# Mutating a nanobody against acylphosphatase

The surface of acylphosphatase that this nanobody covers consists mainly of a helix and the strands beside it. The helix is acidic at one end, carries small nonpolar side chains along its middle, and presents an arginine and a methionine at the other end. All structures and binding outcomes described here are computed predictions rather than measurements.

Target sequence: MTDRAIVHVTVRGRVQGVGYRAWVEDQAILNGLDGWVRNRSDGSVEALFEGPSDDVAAMVAACRMGPPSARVDAVTANPATSDQLKPRQPGGTFSVLPTL

Starting nanobody sequence: QVQLQESGGGLVQPGGSLRLSCAASGFTVSSSNMYWVRQAPEKGLEWVSTITSSGGKKYYADSVKGRFTVSRDNAKNTLYLQMNSLKPEDAAQYYCAKLDISPTLPAKEYRGQGTQVTVSS

A model of the two together, with the target as the first chain:
């Protein structure tokens, strides 16, 4: 049985304007994860990760760091559903979405 | 009840080595995704390293690659962080942590009390 997870993540802190989304995209692609990342108007970064549960958990843990210029104050993660993957490009892997 | 107890911190000179230990109870480390984070004064938490469950994939922050090694001893239910070639910027309170991903509940992080690593000449 293959354990897969879909996790919605919110990252708060000095995480916009510091290359955070690009860093998330690079790490997610490197680890073979599906999903998306975007800025939120409240200053947070929002992401969705889908893949093997272990790899998703490792990605969520890595979100506490981000790129060198980021300062991450909080990471929250909640279960998500496949419907939440819809904003990404069809047939694609990981997407950077417009700010919402 | 999940408990994590870090040990092995201390004072070391630049270039020195330390091995941190994280004794776990209430769960099996080999069935869990375990990671190390650290916090220096006036900084946020910084992820250092992850070891995944039975598959044993290991991930490291760029700042520690080649110098730190994460491992576990399943018989002792203990996680380790071997830190070599220590630098002043590695000085921090080090925590081991467990992240539980749930299909129905918010992810839950468990973290110990930490152990202090000081690097000074």
């Amino acid at each position: 049985m293959t354990d897969r997870a879909i996790v919605h993540v919110t990252v708060r802190g000095r995480v916009q304007g510091v290359g955070y989304r690009a860093w998330v995209e690079d790490q997610a692609i490197l680890n073979g994860l599906d999903g998306w990342v975007r800025n939120r108007s409240d200053g947070s970064v929002e992401a969705l990760f889908e893949g093997p549960s272990d790899d998703v958990a490792a990605m969520v843990a890595a979100c506490r760091m981000g790129p060198p210029s980021a300062r991450v104050d909080a990471v929250t993660a909640n279960p998500a559903t496949s419907d939440q993957l819809k904003p990404r490009q069809p047939g694609g892997t990981f997407s950077v979405l417009p700010t919402l | 009840q999940v408990q994590l107890q870090e040990s092995g911190g201390g004072l070391v000179q630049p270039g020195g080595s330390l091995r941190l230990s994280c004794a776990a109870s209430g769960f099996t480390v080999s069935s869990s995704n375990m990671y190390w984070v650290r916090q220096a004064p006036e900084k946020g938490l910084e992820w250092v390293s992850t070891i995944t469950s039975s598959g044993g994939k290991k991930y490291y922050a760029d700042s520690v690659k080649g110098r730190f090694t994460v491992s576990r001893d399943n018989a002792k239910n203990t996680l380790y962080l071997q830190m070599n070639s220590l630098k002043p910027e590695d000085a921090a309170q080090y925590y081991c942590a467990k992240l539980d991903i749930s299909p129905t509940l918010p992810a839950k992080e468990y973290r110990g009390q930490g152990t202090q690593v000081t690097v000074s000449s």

Numbering runs sequentially along each chain and follows no antibody scheme. Initially, the binder's CDR2 loop meets target Asp54 and Asp55, CDR1 lies against target Ala57 and Ala61, and the framework covers target Met65. CDR3 reaches from the helix to the strand bearing target Ala77. Each round mutates the working design, the best so far, and is judged against it.

## Round 1: tyrosine 35 to arginine

With tyrosine 35 changed to arginine, the modelled complex seems far more loosely bound. Binder Tyr35 rests on target Ala61, whereas the variant cannot be placed reliably. A charged group is probably a poor substitute for a ring on this nonpolar patch, and Tyr35 stays.

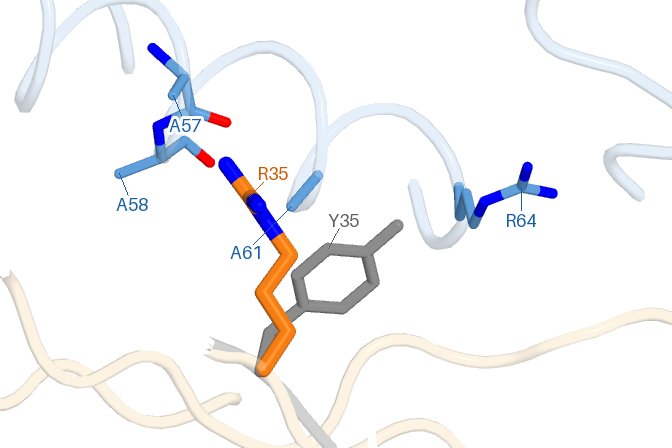
Tyrosine 35 to arginine, overlaid on the earlier pose near target Ala57, Ala58, Ala61 and Arg64, with the old side chain gray, the new one orange and target residues blue. Throughout, dashed lines are the polar contacts of just the one model drawn; only those that persist from model to model count as bonds in the text.

## Round 2: serine 102 to isoleucine

The computed verdict on serine 102 to isoleucine is essentially unchanged binding. Binder Ser102 grazes target Pro79, and isoleucine makes no lasting contact. The pose shifts: among other changes, binder Val37 and Leu45 reach target Met65, while binder Ser53 loses its hydrogen bond to target Asp54. Gains and losses appear to cancel, and the mutation is not kept.

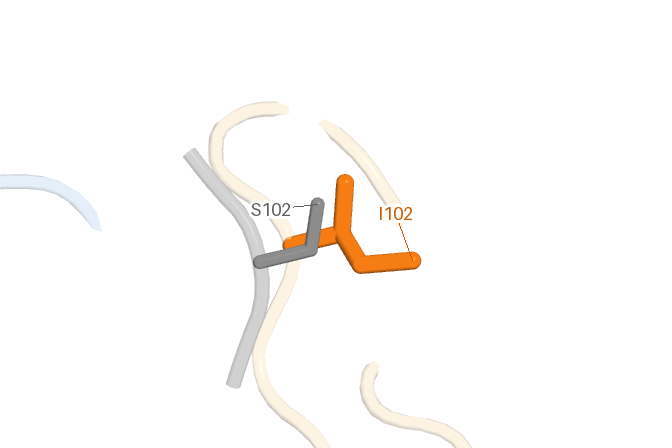
Serine 102 to isoleucine, with the old binder overlaid on the new pose and no target residue near enough to draw.

## Round 3: threonine 52 to histidine

The predicted interface for threonine 52 to histidine is likely worse than that of the working design. Binder Thr52 sits against target Asp54, and with histidine no dependable pose emerges. The ring may be too bulky so near the helix. Threonine is retained.

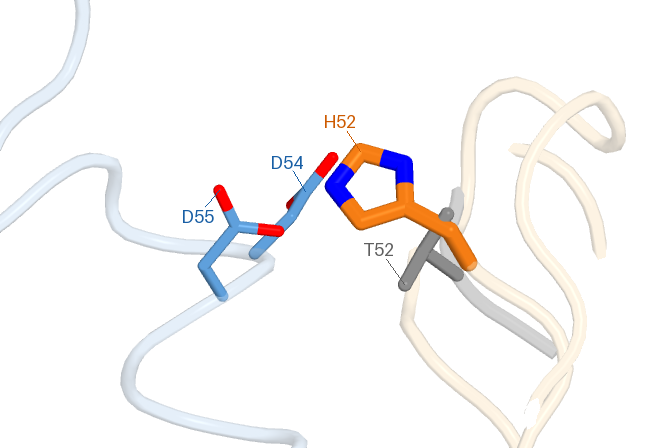
Threonine 52 to histidine, overlaid on the earlier pose beside target Asp54 and Asp55.

## Round 4: alanine 107 to histidine

Alanine 107 to histidine is expected to weaken binding greatly. Binder Ala107 touches target Ala77, and their backbones share a hydrogen bond. The variant has no well-defined placement, perhaps because a polar imidazole suits these nonpolar surroundings poorly, and it is discarded.

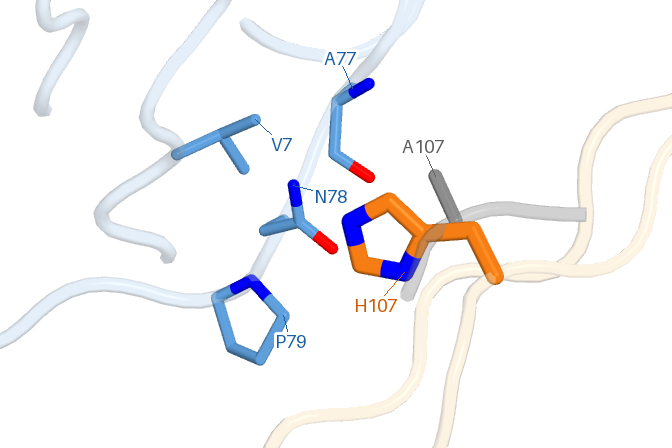
Alanine 107 to histidine, overlaid on the earlier pose near target Val7, Ala77, Asn78 and Pro79.

## Round 5: serine 53 to arginine, serine 54 to glycine and alanine 107 to tryptophan

Predicted engagement of the target strengthens with these three mutations. Where binder Ser53 hydrogen-bonds to target Asp54, Arg53 forms salt bridges with target Asp3 and Asp54 and a hydrogen bond to the target's own Ser53. Binder position 54 makes no stable contact before or after.

Binder Trp107 preserves the backbone bond to target Ala77 and spreads over target Ala5, Val7, Val56, Ala57, Val60 and Pro79, while binder Ile101 gives up its packing against target Val7 and Ala57. Both charge pairing and burial of the indole between helix and strands plausibly help, although this round cannot separate them. All three mutations enter the working design.

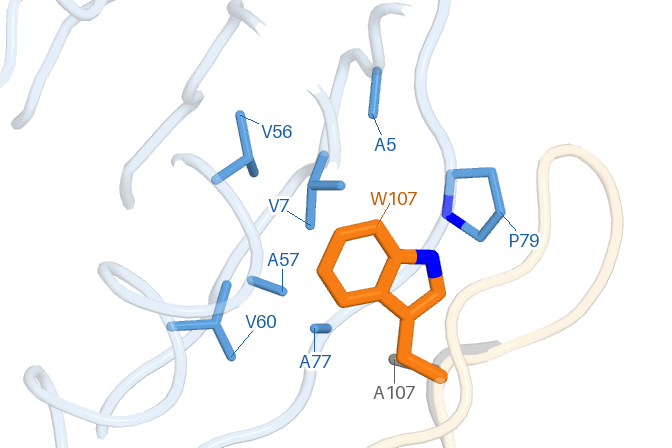
Alanine 107 to tryptophan among target Ala5, Val7, Val56, Ala57, Val60, Ala77 and Pro79.

## Round 6: arginine 53 to glycine, leucine 99 to tyrosine and glutamate 109 to leucine

With these mutations, the modelled complex seems much more loosely bound, and its geometry is uncertain. The salt bridges of binder Arg53 disappear, as does that between binder Glu109 and target Arg64. Tyrosine may also crowd target Ala57 and Val60, where binder Leu99 fits. No single cause can be identified, and none of the mutations is kept.

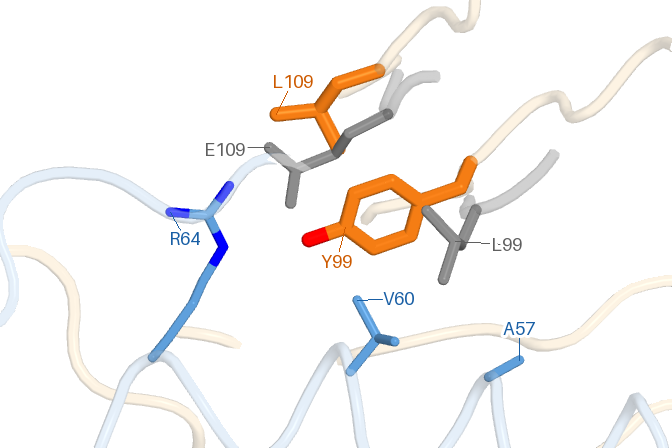
Leucine 99 to tyrosine and glutamate 109 to leucine, overlaid on the earlier pose near target Ala57, Val60 and Arg64.

## Round 7: arginine 53 to threonine, threonine 104 to aspartate and tryptophan 107 to leucine

The verdict on this combination is sharply reduced predicted binding. The binder loses both the charge of Arg53 and the broad ring of Trp107, and gains an acid where Thr104 skims target Pro79. Any of these could explain why no credible pose results. The working design stands.

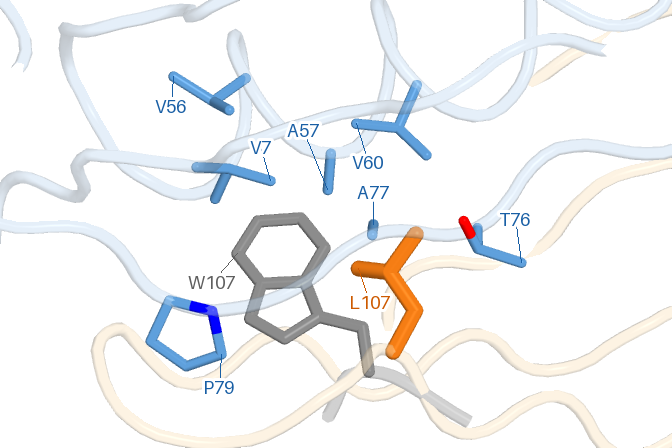
Tryptophan 107 to leucine, overlaid on the earlier pose near target Val7, Val56, Val60 and Ala77.

## Round 8: arginine 53 to lysine, tyrosine 59 to threonine and leucine 105 to phenylalanine

The computed interface for this variant is likely far worse than that of the working design. Lysine conserves the charge at binder position 53, but threonine probably cannot reach target Asp55 and Ala58 as binder Tyr59 does. Phenylalanine adds bulk where binder Leu105 brushes target Pro79. Without a trustworthy pose these effects remain entangled, and all three mutations are dropped.

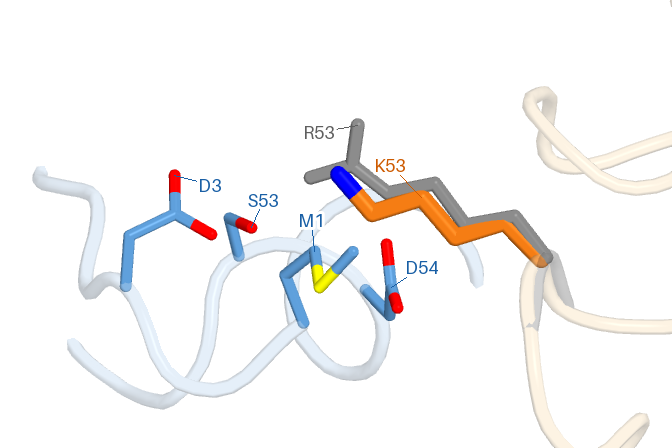
Arginine 53 to lysine, overlaid on the earlier pose near target Met1, Asp3, Ser53 and Asp54.

## Round 9: tryptophan 107 to valine

Tryptophan 107 to valine is expected to weaken binding severely. This mutation alone leaves the binder without a settled position, so Trp107 stays. Valine presumably cannot span the nonpolar patch from target Val7 to Val60 as the indole does. Size is not the whole explanation, since the starting design docks with alanine here; valine's branching close to the backbone may also interfere.

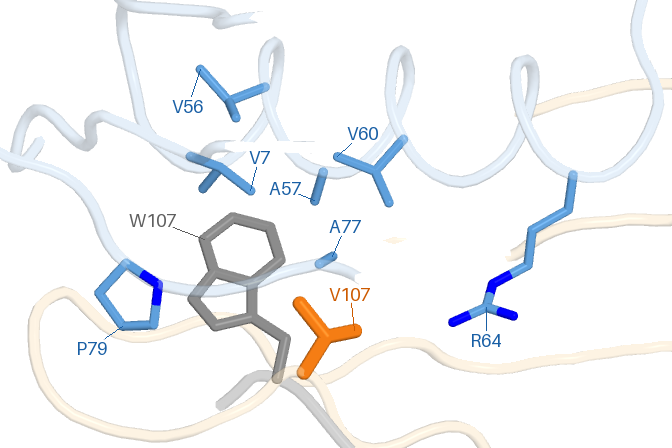
Tryptophan 107 to valine near target Val7, Val56, Ala57, Val60 and Ala77.

## Round 10: arginine 53 to isoleucine, leucine 105 to lysine and tryptophan 107 to valine

Predicted engagement by this variant falls steeply, and no reliable pose is found. Valine at binder position 107 could suffice, given round 9. The effects of losing the Arg53 salt bridges and of placing lysine near target Pro79 are therefore hidden. Nothing is carried forward.

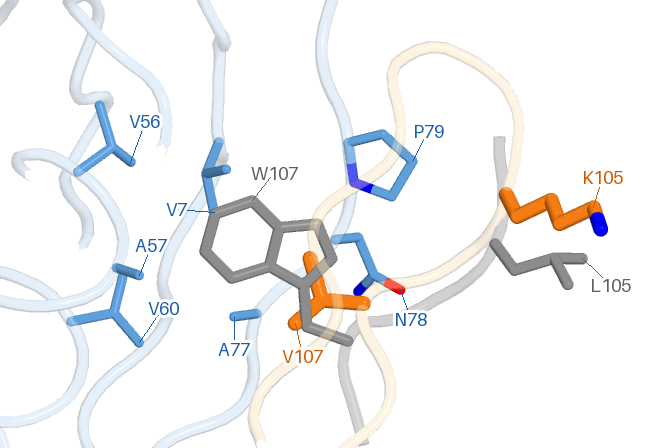
Tryptophan 107 to valine and leucine 105 to lysine near target Val7, Val60, Ala77, Asn78 and Pro79.

## Round 11: isoleucine 101 to methionine

With isoleucine 101 changed to methionine, the modelled complex seems about as tightly bound. Binder Ile101 only just reaches target Ser53 and Ala57, whereas the longer methionine settles against both. However, binder Trp107 loses contact with target Pro79, which may offset the gain. Isoleucine remains.

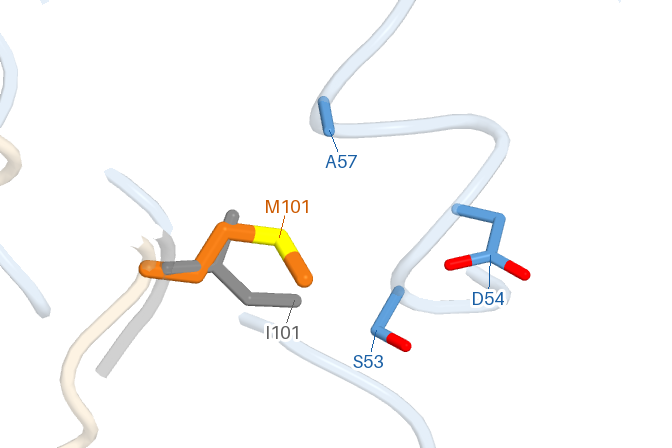
Isoleucine 101 to methionine beside target Ser53, Asp54 and Ala57.

## Round 12: threonine 104 to tyrosine

The computed verdict on threonine 104 to tyrosine is greatly reduced binding. Binder Thr104 makes only glancing contact with target Pro79, yet the variant cannot be positioned with confidence. The contacts do not explain so large an effect. The mutation is set aside.

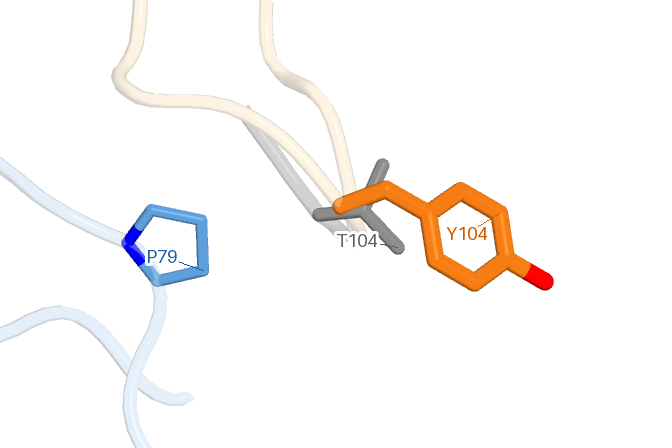
Threonine 104 to tyrosine beside target Pro79.

## Round 13: threonine 52 to glycine

The predicted interface for threonine 52 to glycine is likely better than that of the working design. Glycine surrenders most of the threonine's contact with target Asp54, but binder Arg53 gains a backbone hydrogen bond to that residue, and binder Tyr59 now leans on target Asp55. Removing the side chain may let CDR2 sit closer to the helix, consistent with the poorer result for histidine. Gly52 joins the working design.

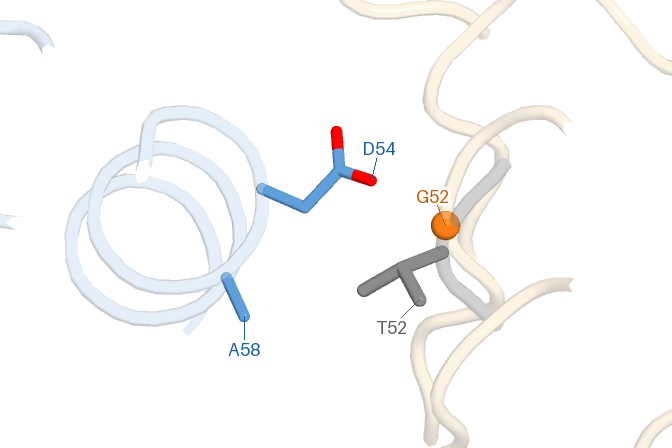
Threonine 52 to glycine beside target Asp54 and Ala58.

## Round 14: arginine 53 to serine, isoleucine 101 to phenylalanine and leucine 105 to glutamine

Together these mutations are expected to weaken binding greatly, and they yield no clear pose. Serine cannot form the salt bridges of binder Arg53, phenylalanine may crowd target Ser53 and Ala57, and glutamine puts a polar group near target Pro79. Their separate contributions are unknown, and the working design is unchanged.

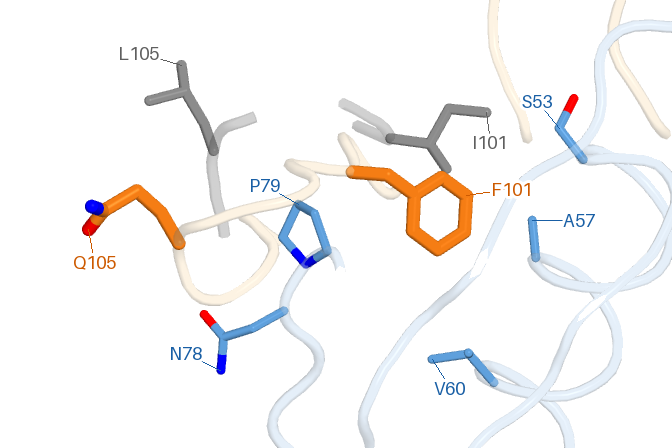
Isoleucine 101 to phenylalanine and leucine 105 to glutamine, overlaid on the earlier pose near target Ser53, Ala57 and Pro79.

## Round 15: asparagine 33 to valine

Modelled engagement of the target increases with asparagine 33 to valine. Both side chains lie against target Ala57, but valine is probably a better partner for its methyl group than a polar amide is. Elsewhere, binder Glu42 gains a backbone hydrogen bond to target Arg71, and binder Trp47 gains contact with target Met65. Val33 is adopted.

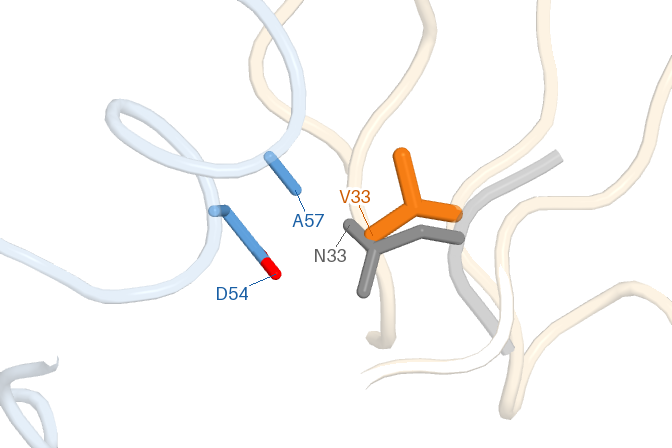
Asparagine 33 to valine beside target Asp54 and Ala57.

## Round 16: glutamate 109 to tryptophan

With glutamate 109 changed to tryptophan, the predicted complex seems far more loosely bound. Binder Glu109 lies along target Arg64 and forms a salt bridge with it, whereas the variant has no convincing placement. Lost charge pairing, shared with round 6, is a likely cause, although bulk may contribute. Glu109 is retained.

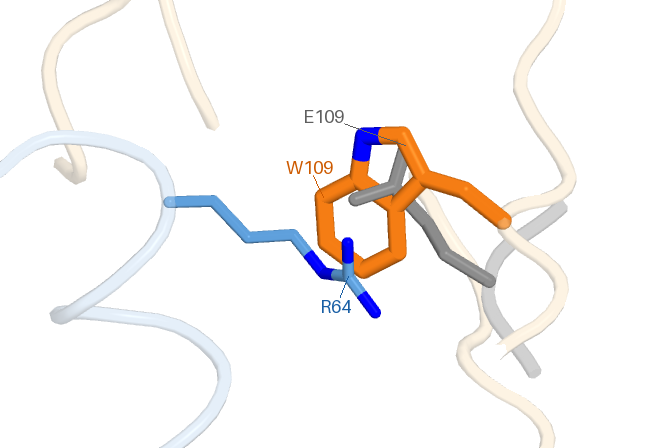
Glutamate 109 to tryptophan, overlaid on the earlier pose beside target Arg64.

## Round 17: arginine 53 to serine

The verdict on arginine 53 to serine is reduced predicted binding. Serine still hydrogen-bonds to target Asp54, but the salt bridges to target Asp3 and Asp54 and the hydrogen bond to target Ser53 are gone. This isolated change suggests that the arginine's charge and reach add to binding, although the binder can dock without them. Arg53 stays.

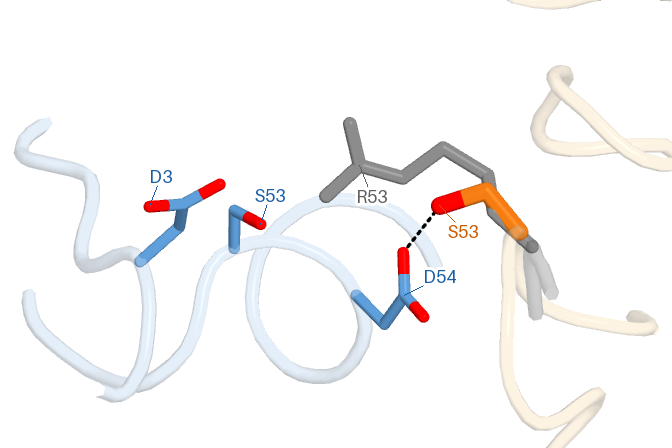
Arginine 53 to serine near target Asp3, Ser53 and Asp54.

## Round 18: tyrosine 35 to glutamine

The computed interface for tyrosine 35 to glutamine is likely worse than that of the working design. Where binder Tyr35 covers target Ala61, glutamine merely skims it and target Ala57. Binder Glu42, Trp47 and Leu99 also lose contact with target Arg71, Met65 and Val60, respectively. As with arginine, a flexible polar chain seems unable to replace the ring, and tyrosine is kept.

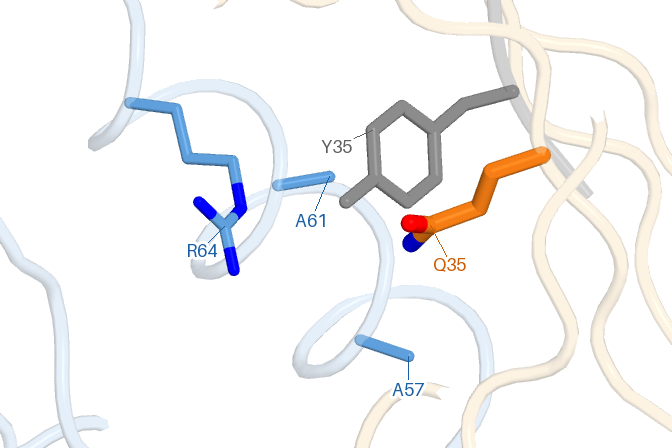
Tyrosine 35 to glutamine near target Ala57, Ala61 and Arg64.

## The resulting design

The best design is the one reached in round 15: QVQLQESGGGLVQPGGSLRLSCAASGFTVSSSVMYWVRQAPEKGLEWVSTIGRGGGKKYYADSVKGRFTVSRDNAKNTLYLQMNSLKPEDAAQYYCAKLDISPTLPWKEYRGQGTQVTVSS

It combines asparagine 33 to valine, threonine 52 to glycine, serine 53 to arginine, serine 54 to glycine and alanine 107 to tryptophan. It is predicted to bind far better than the starting nanobody, with a confidently modelled interface.

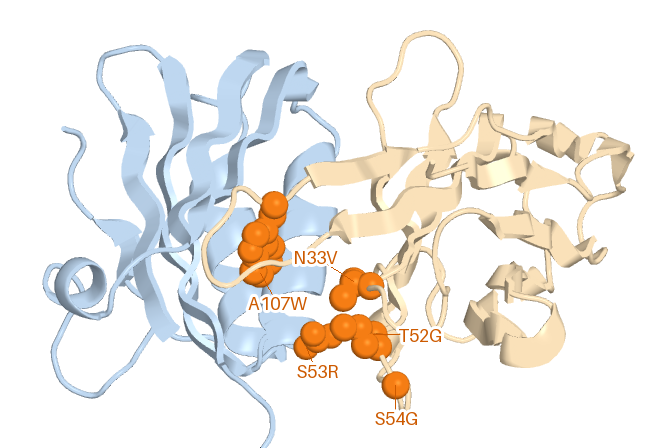
The final complex, with the target pale blue, the binder pale orange and side chains that differ from the start as orange spheres.

## What this surface asks of a binder

The predictions favor a nonpolar center flanked by complementary charges. Tryptophan at binder position 107 covers the patch between helix and strands while its backbone pairs with target Ala77. Along the helix, binder Val33, Tyr35, Trp47 and Leu99 supply aliphatic and aromatic surfaces for target Ala57, Val60, Ala61 and Met65.

At the acidic end, the models prefer arginine at binder position 53, reaching target Asp3 and Asp54, with glycine beside it at 52. Binder Lys57 and Tyr59 engage target Asp55, although neither is tested alone. At the other end, glutamate at binder position 109 is the favored partner for target Arg64.

The predictions argue against bulk at binder position 52, flexible polar side chains at 35, histidine or valine at 107, tyrosine at 104, and replacing the charged residues at 53 or 109 with neutral ones. Methionine at 101 and isoleucine at 102 appear tolerated but bring no expected gain.